# Shaping a minibinder against a DUF3243 protein

The target, a DUF3243 domain-containing protein from Bacillaceae: MSVLDNWDQWKGFLGERLNAADSKGLDGNSINEMAYRIGDYLANEVEARNPEERVLADLWKVADEQEQHTIANLMLKIVQHK

The starting design, a 71-residue minibinder: SEEEEERMMERGLEYARRMKEELDEEVEEYDRRLEELGPSERLAARLRIILHILLKTILPAVIYVIDNPND

The binder lays two helices against a largely helical site. Its second helix follows a hydrophobic surface that includes the target's Trp7, Trp10, Leu14, Met34, Leu56 and Met75. Its first helix runs past the target's Arg37, Tyr41 and Val46 toward Arg49 and Glu53. All structures and outcomes here are model predictions, plausible but untested by experiment.

## The acidic patch and the hydrophobic center

Round 1 combines Lys20→Arg and Ile50→Phe, and the pair is predicted to be neutral. Arg20 keeps the salt bridge to the target's Glu53 but loses a hydrogen bond to the backbone of Glu47. Phe50 still rests on the target's Glu52 and Leu56 and also reaches Val55. The starting sequence remains the working design.

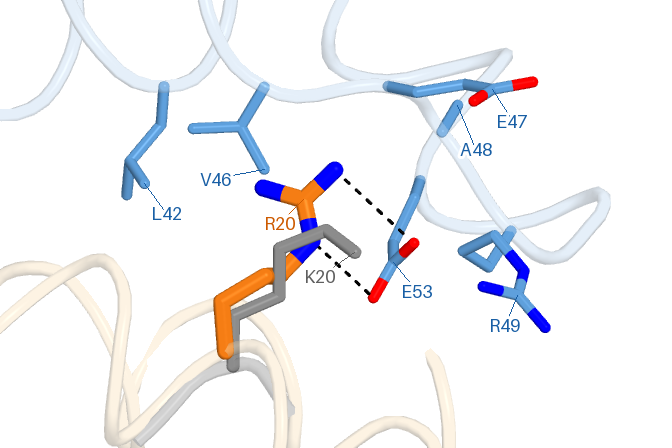
Lys20→Arg near the target's Val46, Glu47 and Glu53, with the old side chain gray, the new one orange and target residues blue. Throughout, dashed lines are the polar contacts of just the one model drawn; some don't hold up in repeat predictions, and the text doesn't count them.

In round 2, Leu59→Gln is predicted to be harmful and is dropped. The leucine nestles among the target's Leu14, Met75, Leu76 and Val79, whereas glutamine touches only Trp10, and the binder shifts position. A polar amide is probably a poor fit for a pocket with so little to hydrogen-bond to.

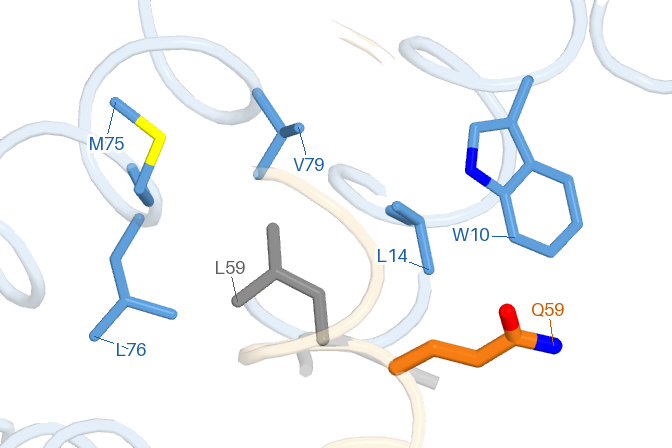
Leu59→Gln with the target's Trp10, Leu14, Met75, Leu76 and Val79.

Round 3 tries Asp24→Tyr, which the calculation disfavors. The aspartate lies against the target's Arg49, close to the like charge of Glu53. Removing that repulsion might seem useful, but with tyrosine the model cannot place the binder reliably. Asp24 stays.

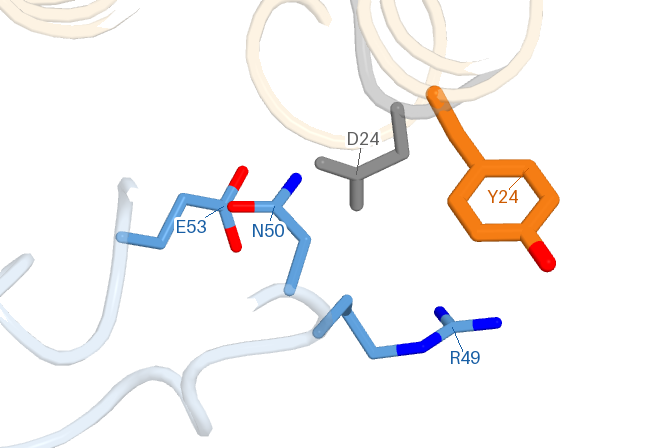
Asp24→Tyr beside the target's Arg49, Asn50 and Glu53.

Ile50→Arg, in round 4, is predicted to be strongly deleterious and is discarded. Isoleucine touches the target's Glu52 and Leu56; with arginine, no dependable binding arrangement emerges. Since phenylalanine was accommodated, the likely difficulty is a charge next to Leu56, even with a glutamate nearby.

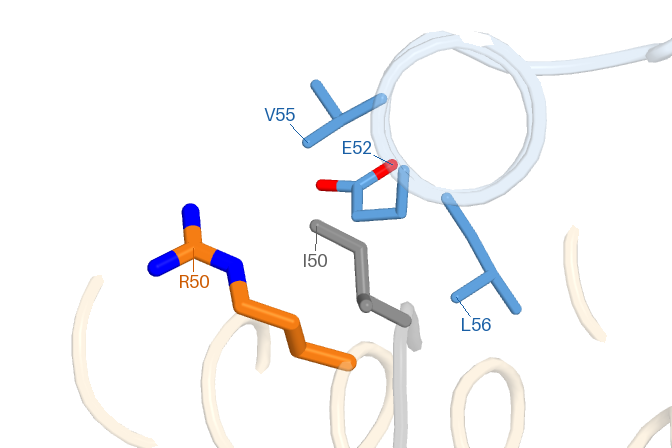
Ile50→Arg with the target's Glu52, Val55 and Leu56.

## Around the rim of the site

Round 5 pairs Met9→Leu with Ile63→Val, a combination predicted to be harmless but not worth keeping. Leu9 holds on to the target's Arg37 and lets go of Ile38. Val63 still meets the target's Arg17 and Leu18 but falls short of Leu14. Both remain hydrophobic, which may be enough.

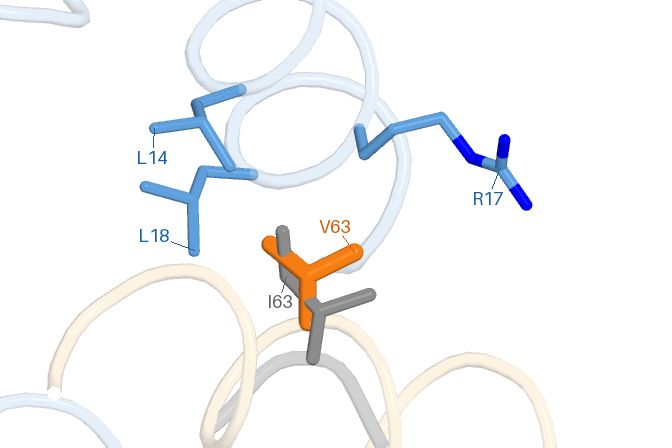
Ile63→Val against the target's Leu14, Arg17 and Leu18.

The calculation is indifferent to Glu26→Asp in round 6, so the glutamate stays. It only grazes the target's Ser2 and Val3, and the shorter aspartate brushes Val3 alone, so little seems to be at stake.

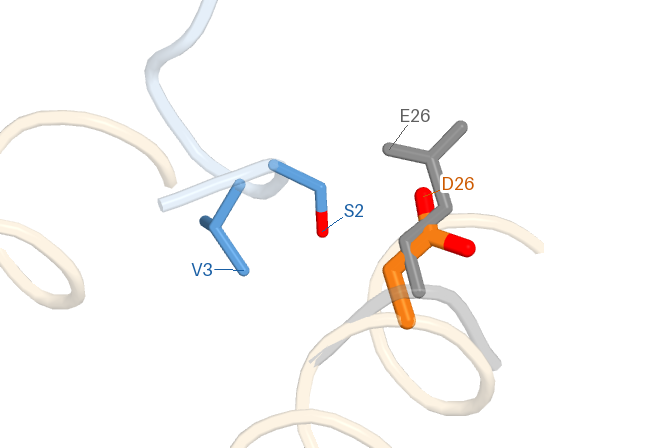
Glu26→Asp near the target's Ser2 and Val3.

With Asp24→Trp, round 7 gives what is expected to be a much weaker binder, and the change is rejected. As with tyrosine, the model settles on no trustworthy complex. Both results suggest that the space beside the target's Arg49 suits a small acidic residue better than an aromatic ring.

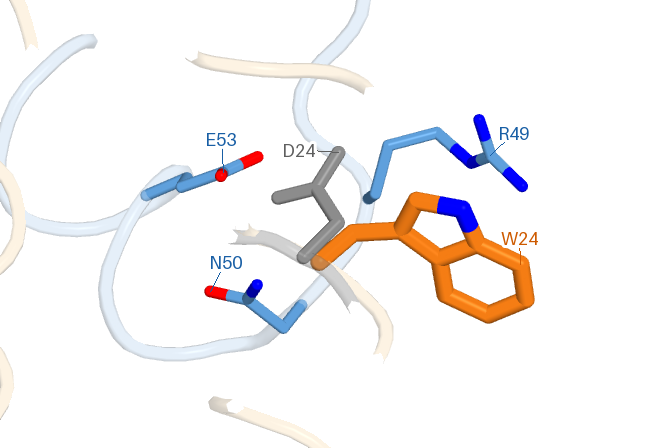
Asp24→Trp beside the target's Arg49, Asn50 and Glu53.

Round 8 makes Leu13→Met, which is predicted to be highly beneficial and enters the working design. Leucine sits on the target's Ile38 and Tyr41; methionine keeps Tyr41 and trades Ile38 for Arg37. Elsewhere, the binder's Arg17 gains the target's Val46, and its Ile50 gains Val55. A flexible, unbranched chain may let the helices seat better, although these modest differences do not fully explain so large an effect.

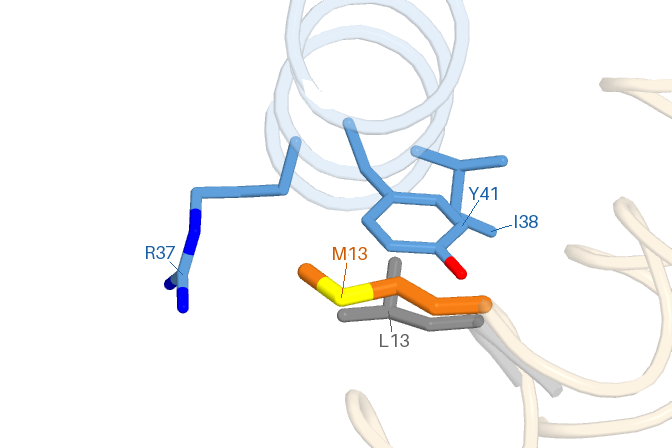
Leu13→Met with the target's Arg37, Ile38 and Tyr41.

In round 9, Ile66→Leu is predicted to be neutral and is set aside. Both isomers cover the target's Ala21, Leu26 and Met34, and leucine also touches Ile31. This patch appears to accept either hydrophobic shape.

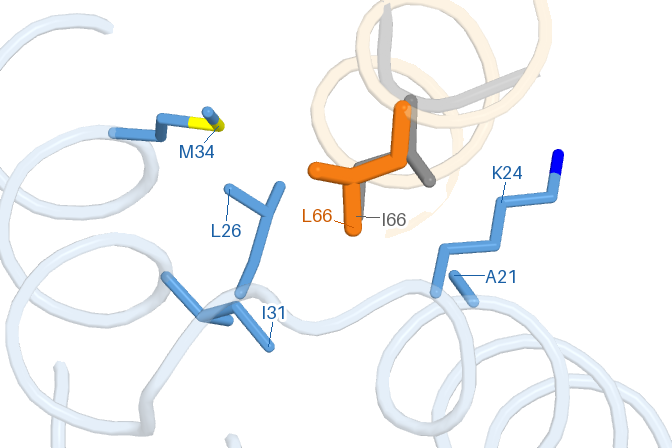
Ile66→Leu among the target's Ala21, Leu26, Ile31 and Met34.

## The target's N-terminal region and central helices

Round 10 introduces Asp31→His and Lys56→Ser, and the calculation favors the pair, so both are carried forward. Asp31 has no stable partner, while histidine hydrogen-bonds to the target's Glu52. Lys56 lies on the target's Trp10 and bonds to the backbone of Val3; serine gives up that bond and forms one with Trp10 itself. The binder's Glu26 and Arg33 also gain polar links to the target's Ser2 and Asp5, respectively, though its His52 loses a bond to Val3. Either change, or both, could account for the gain.

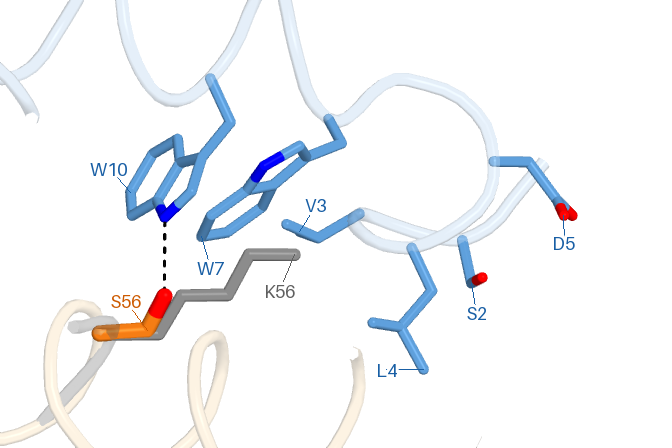
Lys56→Ser near the target's Val3, Trp7 and Trp10.

Arg17→Gln and Ile63→Ser together, in round 11, are predicted to be deleterious, and neither is kept. The binder's Arg17 only skims the target's Tyr41, Leu42 and Val46, and glutamine adds a hydrogen bond to Tyr41. Ser63, however, abandons the target's Leu14 and Leu18 and scarcely reaches its Arg17. That lost hydrophobic cover is the likelier cause, though the changes are not tested separately.

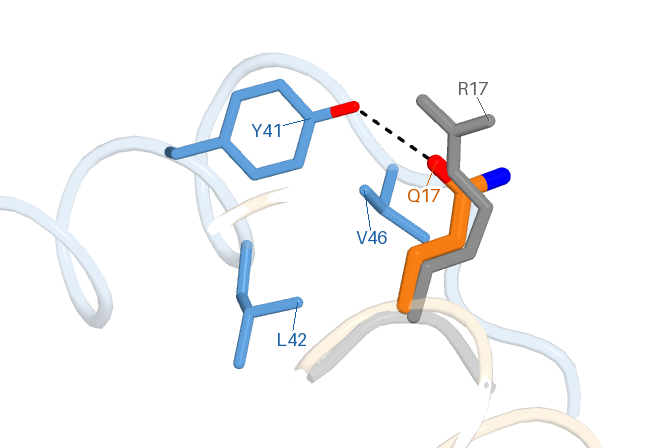
Arg17→Gln with the target's Tyr41, Leu42 and Val46.

Round 12 joins Met13→Lys with Val62→Ile, for a predicted neutral result that leaves the working design as it is. Lys13 retains the target's Tyr41 but brings a positive charge close to Arg37. Ile62 adds the target's Ile31 to the valine's contacts with Met34 and Ala35. The effects may cancel, or lysine's unbranched chain may stand in adequately for methionine.

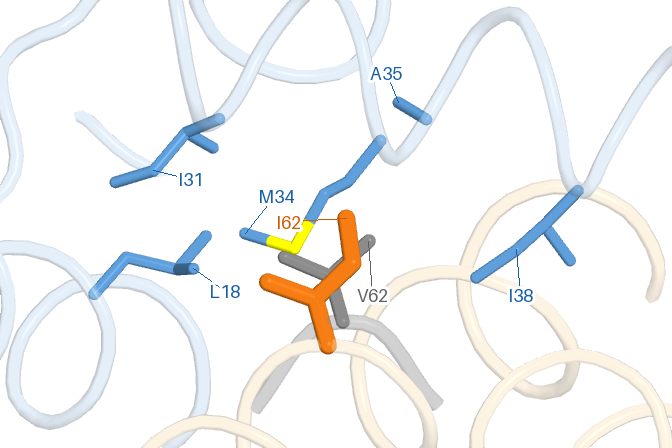
Val62→Ile beside the target's Ile31, Met34 and Ala35.

His52→Lys, in round 13, is predicted to be helpful and is adopted. Histidine rests on the target's Val3, Leu4 and Trp7. Lysine keeps the last two and hydrogen-bonds to the backbone of Leu4, while the binder's Leu23 and Glu26 take up Val3. Lysine plausibly suits this spot because its hydrocarbon stem can lie along nonpolar groups while its amine reaches the main chain.

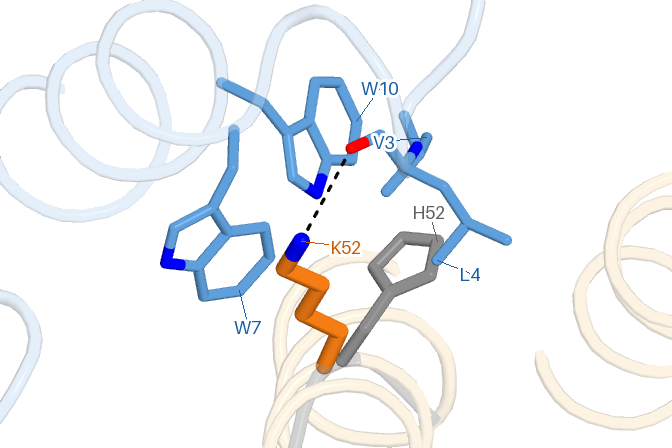
His52→Lys with the target's Val3, Leu4, Trp7 and Trp10.

## The nonpolar face and its margins

Round 14 shortens a side chain with Leu55→Val, which is predicted to be harmless but is not taken up. Valine touches the target's Trp7 and Met75 just as leucine does, although the binder's Leu59 loses contact with Leu14.

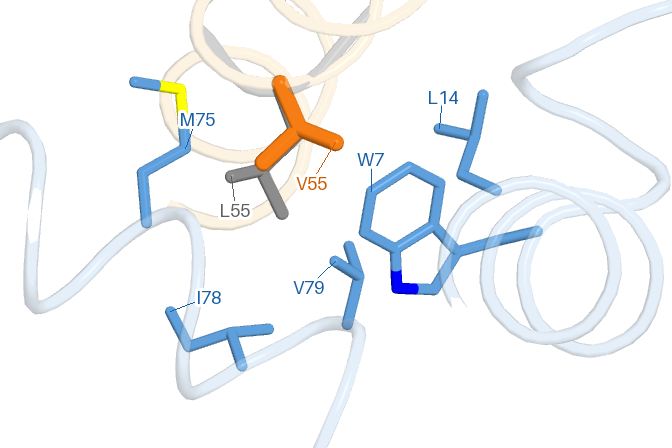
Leu55→Val near the target's Trp7 and Met75.

The calculation has no preference over Arg17→Lys in round 15, and arginine remains. Either residue leans on the target's Val46, presumably through the nonpolar stem they share.

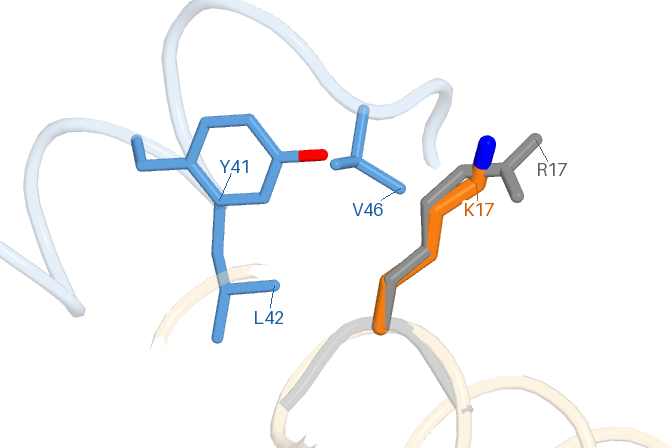
Arg17→Lys with the target's Tyr41, Leu42 and Val46.

In round 16, Ile50→Ala is expected to bind about as well as the working design, which keeps its isoleucine. Alanine loses the target's Val55 and Leu56 and touches only Glu52. Taken with the phenylalanine and arginine variants, this suggests that staying nonpolar matters more here than filling the space.

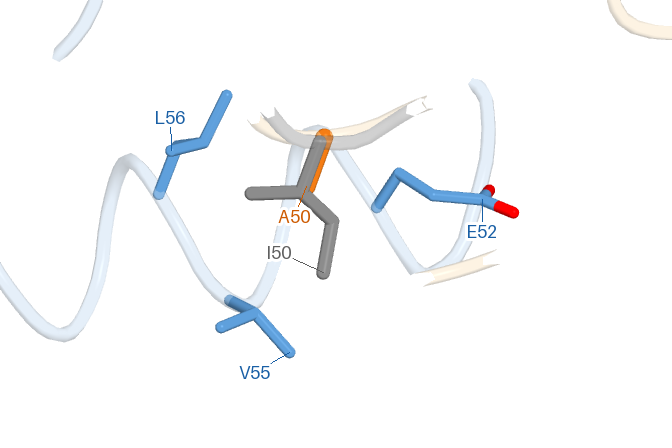
Ile50→Ala with the target's Glu52, Val55 and Leu56.

Round 17 reverses a charge with Glu22→Arg; this is predicted to be neutral and is not retained. Neither side chain makes lasting contact with the target, which probably explains the indifference.

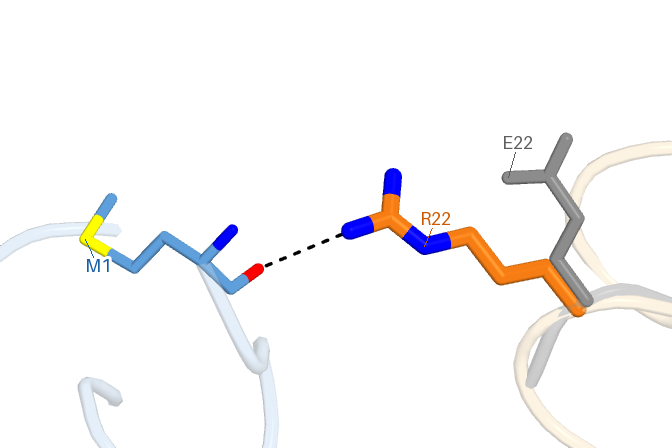
Glu22→Arg shown with the target's Met1.

## What the target asks of a binder

The best design carries Leu13→Met, Asp31→His, His52→Lys and Lys56→Ser. Its interface is modelled with confidence, and it is expected to be a much stronger binder than the starting design.

Its sequence: SEEEEERMMERGMEYARRMKEELDEEVEEYHRRLEELGPSERLAARLRIILKILLSTILPAVIYVIDNPND

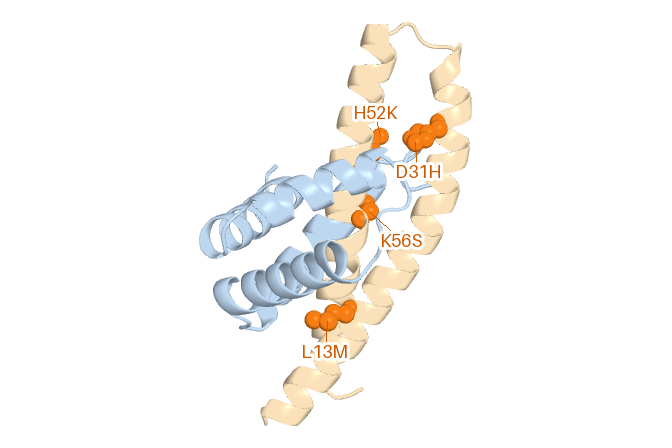
The whole final complex, with the target pale blue, the binder pale orange and side chains that differ from the start as orange spheres.

The predictions favor a continuous hydrophobic face on the binder's second helix. Leu59 fills the pocket by the target's Met75 and Val79, flanked by the binder's untested Leu54, Ile58 and Pro60. Binder positions 50, 55, 62, 63 and 66 tolerate some variation among nonpolar side chains.

On the first helix, the predictions favor methionine over leucine at position 13, against the target's Arg37 and Tyr41. They accept lysine or arginine at 20, opposite Glu53, and prefer aspartate to aromatics at 24. At the margins they favor well-placed hydrogen bonds: the binder's Lys52 to the backbone of the target's Leu4 and, tested only as a pair, its His31 to Glu52 and Ser56 to Trp10.

The calculation argues against a polar residue at binder position 59 and probably at 63, arginine at 50, and large rings at 24.